Edits to a nanobody designed against a clostridial DUF4767 domain-containing protein

Target, a DUF4767 domain-containing protein from Clostridia: MSKYEKKVYGKFSSIVNYLHEAVMSGSASSSYEDGSDYQDGDYQMALRVYERYSWTGANRVSLTLVVAGSHQEYWVTAITSGGSQGMFMKVNTLGESSFLETIVKAIDQL

Starting nanobody, numbered sequentially rather than by an antibody scheme: QVQLQESGGGLVQAGGSLRLSCAASGSSISDDVVGWYRQAPGKQREFVAISFRGATYYAGSVKGRFTISRDNAKNTVYLQMNSLEPEDTAVYYCNVYIDRTKYWGQGTQVTVSA

The predicted pose of the binder on its target:
């Protein structure tokens, strides 16, 4: 399980849309599973859960994104978790970015 | 309500270049995710490129050949397509992602002959 966090600035919906598109454009085997939105006054939170299926067929890696904050200032948290922590998903990253690397690169451009 | 109009498509020989334009009206798109997608006959619409602020992402099949850009003063998105191949033949659509809704243009045909 890996985590990346960064404070970002800007329009809430655009940040959420961008991160969603970055996840979905990165691999044909990525799927959007579920999410939630919350708003209380100026405070907003978006939760998004994605899954990427390993081409070995043995592993699924999940990605959870949270964007939360107010007044054009938001925390982005990305957490990845494998279906089996004893299975090493990194063996296949030589030809493609890992799920976490894809989203870290996207977040860092904010 | 935002409306998008693509232009710049046409017939070109393999190895050639085209520049597509997508003019937005009704709303500014300067702080929204914009993109280009394409659909070949009998296939699903596929991702080509997106842009948000300074970030750009490309489908693997077009990376290095296509460049997305935008001119916020003209409220317009561009796709520069170089080294075109017959496999690039498709209707190209621009979009903008505002809140939870993607808005699409009508599309412009690009045909690349061998």
């Amino acid at each position: 399980m890996s985590k990346y966090e960064k404070k970002v600035y800007g329009k809430f919906s655009s940040i959420v849309n961008y991160l969603h598109e970055a996840v979905m454009s990165g691999s044909a085997s990525s799927s959007y599973e579920d999410g939630s939105d919350y708003q209380d006054g100026d405070y907003q939170m978006a939760l998004r859960v994605y899954e990427r299926y390993s081409w070995t067929g043995a592993n699924r890696v999940s990605l959870t994104l949270v964007v939360a904050g107010s007044h054009q200032e938001y925390w982005v948290t990305a957490i990845t978790s494998g279906g089996s922590q004893g299975m090493f998903m990194k063996v296949n990253t030589l030809g493609e970015s890992s799920f976490l690397e894809t989203i870290v690169k996207a977040i860092d451009q904010l | 309500q935002v409306q998008l109009q693509e232009s710049g498509g046409g017939l070109v020989q393999a190895g050639g270049s085209l520049r597509l334009s997508c003019a937005a009206s009704g709303s500014s798109i300067s702080d929204d995710v914009v993109g280009w997608y394409r659909q070949a006959p009998g296939k699903q619409r596929e991702f080509v490129a997106i842009s948000f602020r300074g970030a750009t992402y490309y489908a693997g099949s077009v990376k290095g050949r296509f460049t997305i850009s935008r001119d916020n003063a003209k409220n317009t998105v561009y796709l520069q397509m170089n080294s075109l191949e017959p496999e690039d033949t498709a209707v190209y659509y621009c979009n903008v992602y505002i809140d939870r809704t993607k808005y699409w243009g009508q599309g412009t045909q690009v045909t690349v002959s061998a």

All structures were modelled, and whether an edit strengthened, weakened or maintained binding was computed rather than measured.

(1) The first candidate carried the nanobody edits D31P, A55V, Y97P and K102S. In the starting design, the backbones of D31 and Y97 hydrogen-bonded to target S14 and N17, respectively. Y97 also lay against target N17 and E21, A55 touched target Y18 and Q109, and K102 formed a salt bridge with target E21. The candidate scored far below the start, which remained the parent sequence. No reliable complex was obtained. Proline restricts the backbone and lacks an amide hydrogen, while serine cannot replace a positive charge, so several edits could have contributed.

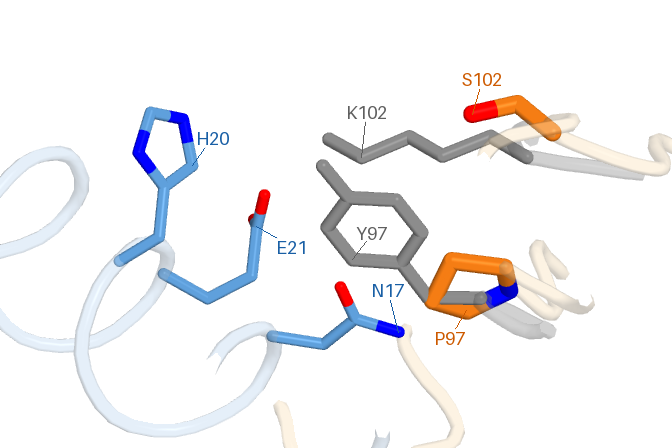
Y97P and K102S are overlaid on the parent's pose near target N17, H20 and E21, with old side chains gray, new ones orange and target residues blue. Here and below, any dashes link polar atoms that lie close in one sampled model; the text follows the consensus of the predictions, so the two can differ.

(2) I50V, F52H, Y97F and K102Y were tried together. Binder I50, Y97 and K102 all contacted target E21, while F52 rested on target S14, Y18 and L110. The set was predicted to impair binding severely, and the nanobody could not be placed with confidence. A more polar ring at 52 and the loss of the lysine's charge were plausible causes, although neither was isolated.

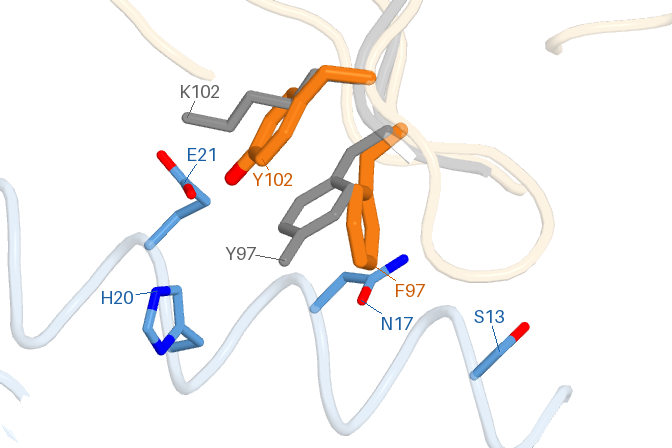
K102Y and Y97F are overlaid on the parent's pose beside target S13, N17, H20 and E21.

(3) R100N replaced a CDR3 arginine that formed a salt bridge with target D37 and lay near the like-charged target R48. Predicted affinity was much lower, with no dependable binding mode. Asparagine is short and neutral, which suggested that reaching D37 with a positive charge outweighed any repulsion from R48.

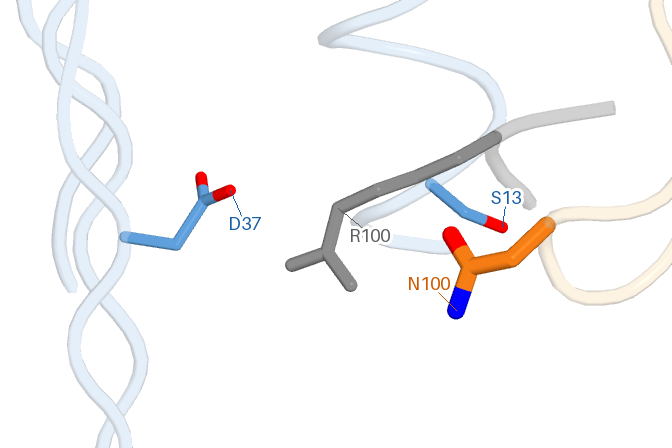
R100N is shown with target S13 and D37.

(4) This candidate combined A55F, Y57E, Y97H and R100L. Binder A55 and Y57 both met target Y18 and Q109, the tyrosine through hydrogen bonds, while Y97 touched target N17 and E21 and R100 paired with target D37. It came out far behind in the prediction, and its contacts could not be assigned. Removing the charge at 100 may have been enough, given candidate 3, but the other edits could have added to the loss.

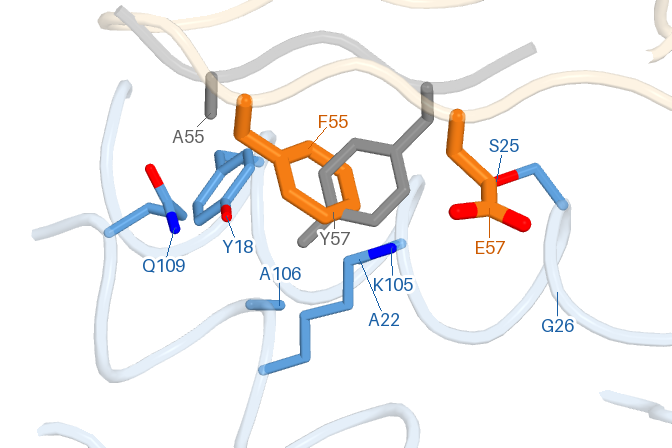
Y57E and A55F are shown among target residues including Y18, A22, K105 and Q109.

(5) V33Y altered a CDR1 valine that sat against target N17 and Y18. The candidate scored well below the parent sequence, a large drop, and gave no trustworthy complex. The space against this target helix probably suited a compact side chain and could not hold a tyrosine ring.

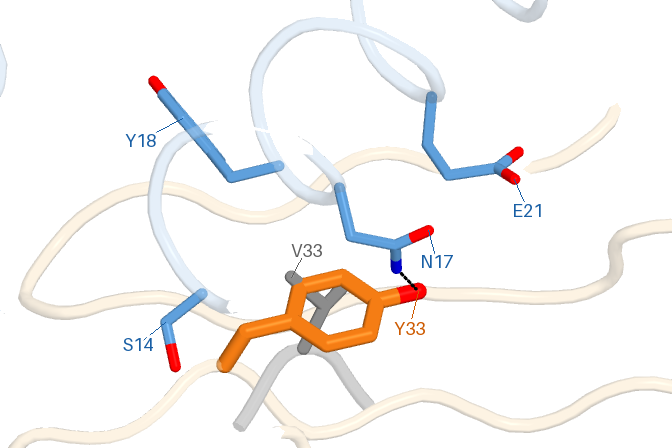
V33Y is shown beside target S14, N17, Y18 and E21.

(6) R53V, Y57S, I98V and D99Y spanned CDR2 and CDR3. Binder R53 hydrogen-bonded to the backbone of target Y9, Y57 to target Y18, A106 and Q109, and D99 to target S13 and N17; I98 only grazed N17. Predicted affinity was far lower, and the binding orientation was uncertain. Giving up several polar contacts at once may have been responsible.

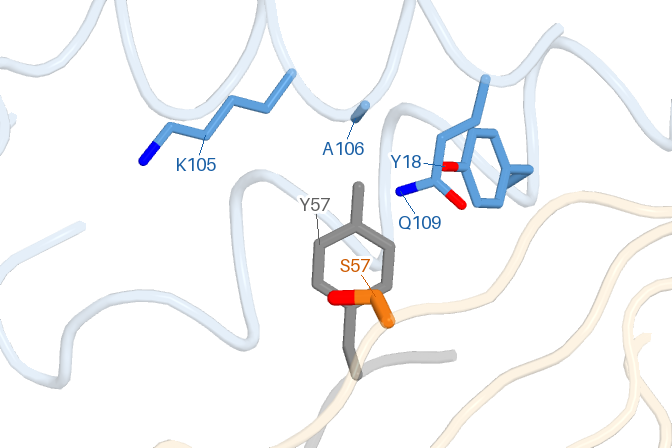
Y57S is shown with target Y18, K105, A106 and Q109.

(7) D32A, I50F, T56Y and Y97H were introduced together. Binder D32 formed a salt bridge with target K11 and a hydrogen bond with target S14, I50 touched target E21, T56 brushed target Q109, and Y97 lay on target N17 and E21. The candidate came out behind in the prediction. F50 spread across target Y18, E21, A22 and S25, and H97 bonded to N17 but left E21, while A32 and Y56 made no lasting contact. The added packing apparently did not offset the losses, even though binder D99 now paired with K11.

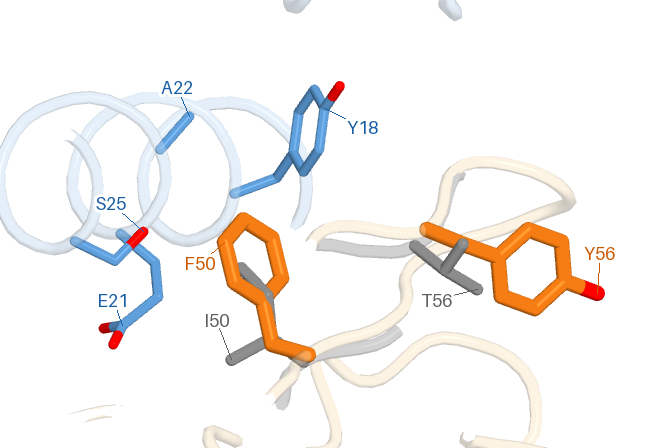
I50F and T56Y are shown near target Y18, E21, A22 and S25.

(8) Y57H changed the CDR2 tyrosine that rested on target Y18 and A106 and hydrogen-bonded to Y18, Q109 and the A106 backbone. The edit was predicted to improve binding and entered the parent sequence. H57 instead touched target A22 and hydrogen-bonded to target S25. Binder V33, I50 and F52 gained packing against target S14, Y18 and I15, respectively, although D32 lost its bond to S14. The smaller ring may have let the nanobody settle more closely along this helix.

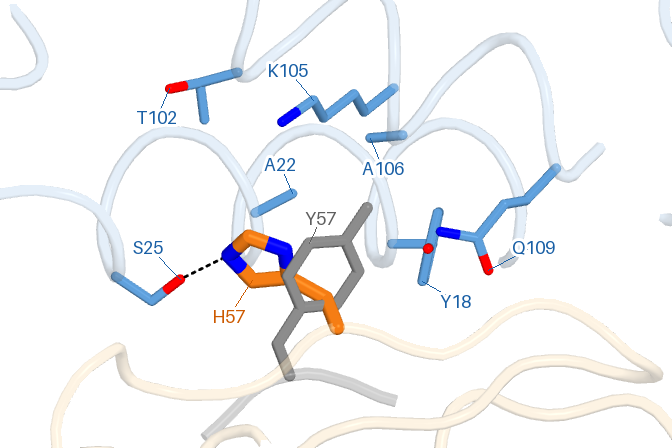
Y57H is shown among target residues including Y18, A22, S25, A106 and Q109.

(9) A55L enlarged the CDR2 alanine lying against target Y18 and Q109. This candidate scored far below the parent sequence, and no convincing complex emerged. Leucine probably fitted poorly in a site where a methyl group sufficed.

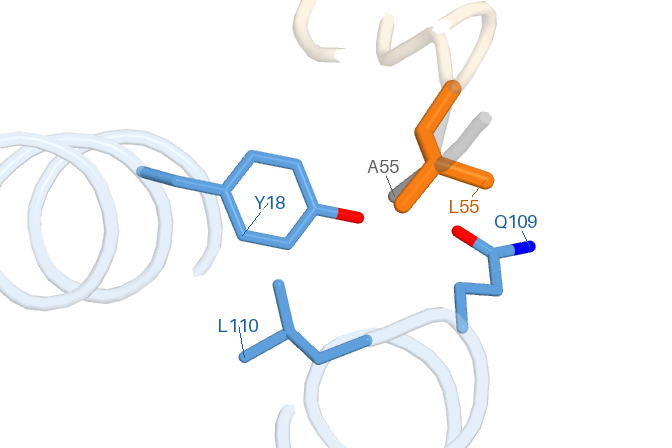
A55L is shown with target Y18, Q109 and L110.

(10) Y97W exchanged the CDR3 tyrosine that lay over target N17 and E21. Predicted affinity was higher, and the edit was carried forward with H57. W97 stayed on N17 and met target H20 in place of E21. The broader indole ring likely covered this part of the helix more effectively.

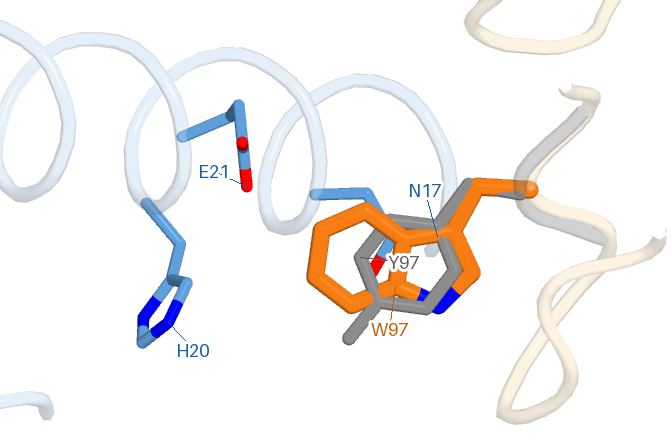
Y97W is shown beside target N17, H20 and E21.

(11) V34A shortened a CDR1 residue that had no persistent contact with the target. The candidate scored about level with the parent sequence and was not adopted. A34 likewise stayed out of the interface, which probably explained the tolerance, although a backbone hydrogen bond from binder T56 to target Y18 was lost.

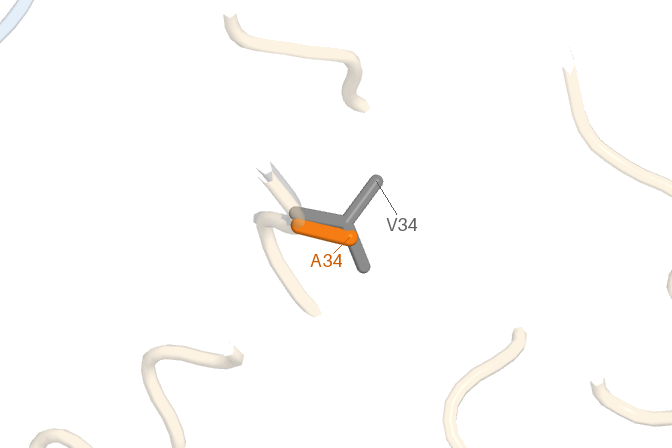
V34A is shown with no target residue close enough to be drawn.

(12) R53Q replaced a CDR2 arginine that hydrogen-bonded to the backbone of target Y9. Predicted affinity was essentially unchanged, and the parent sequence kept arginine. Q53 made the same bond, suggesting that this contact did not require a positive charge. The bond between binder T56 and target Y18 again disappeared without evident cost.

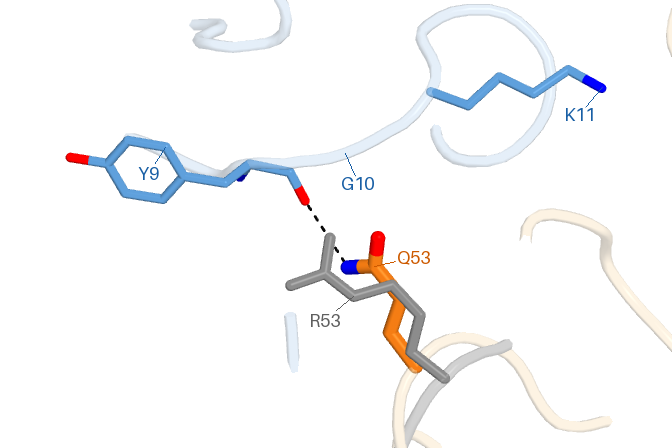
R53Q is shown with target Y9, G10 and K11.

(13) This candidate carried D31E, F52W, A55L and D99N. The backbone of binder D31 bonded to target S14, F52 touched target S14, I15, Y18 and L110, and A55 met target Y18 and Q109. D99 paired with target K11 and hydrogen-bonded to target S13 and N17. The combination was predicted to impair binding. E31 and W52 preserved the earlier contacts and L55 also reached L110, but N99 kept only the backbone bond to N17, and binder T56 lost its backbone bonds to Y18 and Q109. Given candidate 9, leucine was a likely contributor, perhaps accommodated here by displacing its neighbor. Why the penalty was milder than for A55L alone was unclear.

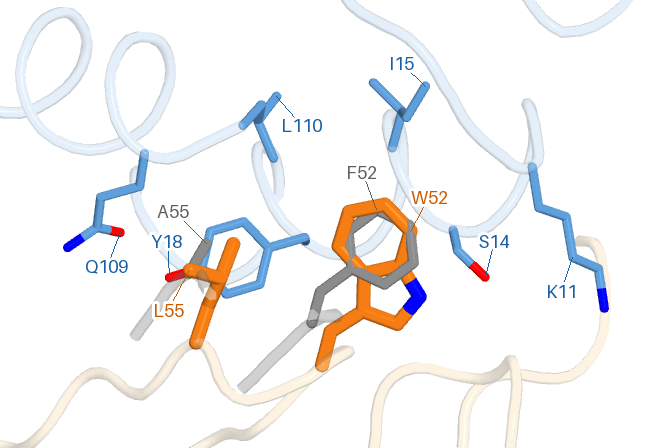
F52W and A55L are shown with target K11, S14, I15, Y18, Q109 and L110.

(14) D32T changed the CDR1 aspartate that formed a salt bridge with target K11. The candidate came out far behind in the prediction. T32 only skimmed target S14, and more distant contacts shifted: binder H57 no longer rested on target A22, and W97 moved from target H20 to E21. The salt bridge appeared to help position the whole nanobody, consistent with the decline seen when candidate 7 removed it.

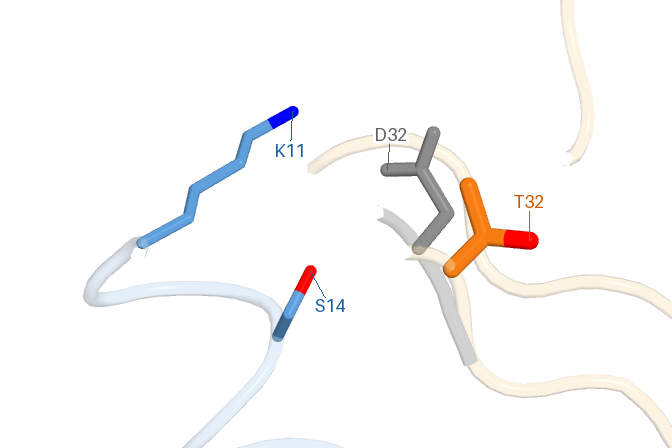
D32T is shown beside target K11 and S14.

(15) I50V, F52Y, H57K and R100K were tried as a set. Binder I50 touched target Y18 and E21, F52 lay on target S14, I15, Y18 and L110, H57 met target A22 and S25, and R100 paired with target D37. The candidate scored above the parent sequence and replaced it. V50 and K100 maintained their predecessors' contacts. Y52 gave up I15 but hydrogen-bonded to the backbone of target K11, and K57 added a bond to the A22 backbone. Binder D31 and W97 gained hydrogen bonds to target K11 and E21, respectively, while D99 lost its links to target K11 and S13. The new bonds to the target backbone may have supplied the gain, although no single edit could be credited.

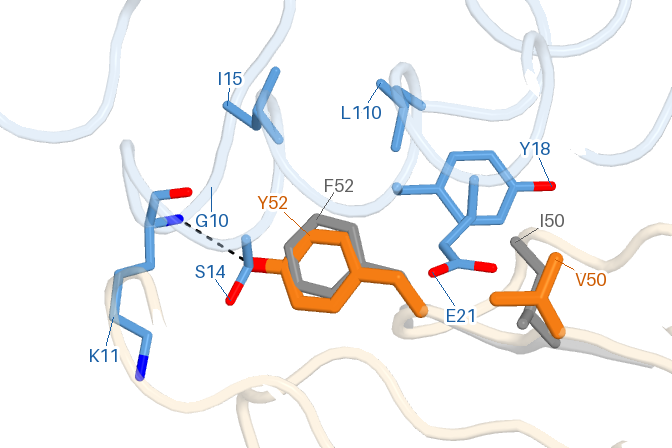
F52Y and I50V are shown among target residues including K11, S14, Y18, E21 and L110.

(16) D32Q, V50S, A55Y and K100R were introduced together. Binder D32 and K100 formed salt bridges with target K11 and D37, V50 touched target Y18 and E21, and A55 met target Y18 and Q109. Predicted affinity was far lower, so the parent sequence stood. The complex could not be modelled reliably. Arginine had served at 100 in earlier parents, making the lost charge at 32, the polar residue at 50 and the bulk at 55 likelier causes.

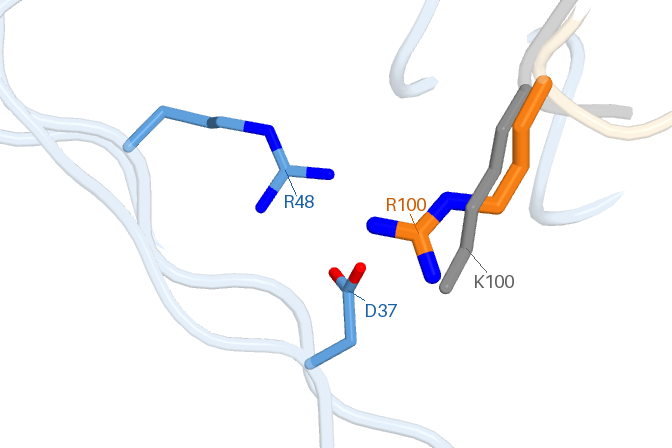
K100R is overlaid on the parent's pose near target D37 and R48.

Candidate 15 was the best design overall. It differed from the start by I50V, F52Y, Y57K, Y97W and R100K, had a far higher predicted affinity, and formed a confidently modelled interface.

Final nanobody: QVQLQESGGGLVQAGGSLRLSCAASGSSISDDVVGWYRQAPGKQREFVAVSYRGATKYAGSVKGRFTISRDNAKNTVYLQMNSLEPEDTAVYYCNVWIDKTKYWGQGTQVTVSA

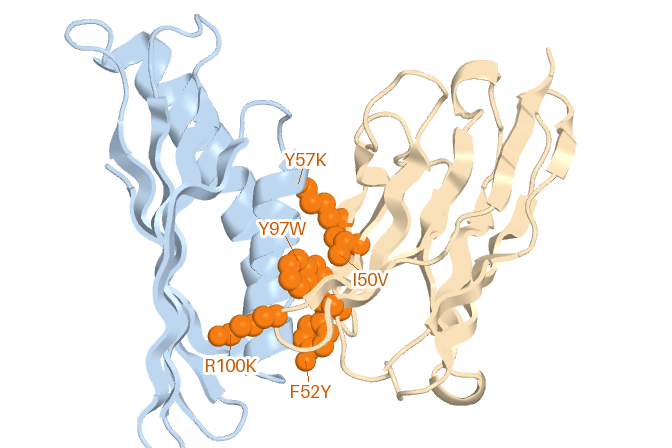
The whole final complex is shown with the target pale blue, the nanobody pale orange and the side chains that differ from the start as orange spheres.

The predictions favored a binder that covered the target helix from S14 to S25 and matched the charges on and around it. An acidic residue at binder position 32 faced target K11, and a long basic residue at 100 faced target D37; single edits supported both pairings. Binder K102 and framework Y37 engaged target E21, and framework F47 touched target S25, although none was tested alone. Along the helix, the preferred binder residues were a compact valine at 33, valine or isoleucine at 50, phenylalanine or tyrosine at 52, and tryptophan at 97 over target N17 and H20. At binder position 57, histidine was favored over tyrosine, and lysine also reached target A22 and S25 in the best design. Binder positions 34 and 53 tolerated the edits tried. The predictions argued against neutralizing 32 or 100 and against bulky side chains at 33 or 55. Less certainly, because the evidence came from combined edits, they also disfavored proline where the binder's backbone bonded to the target.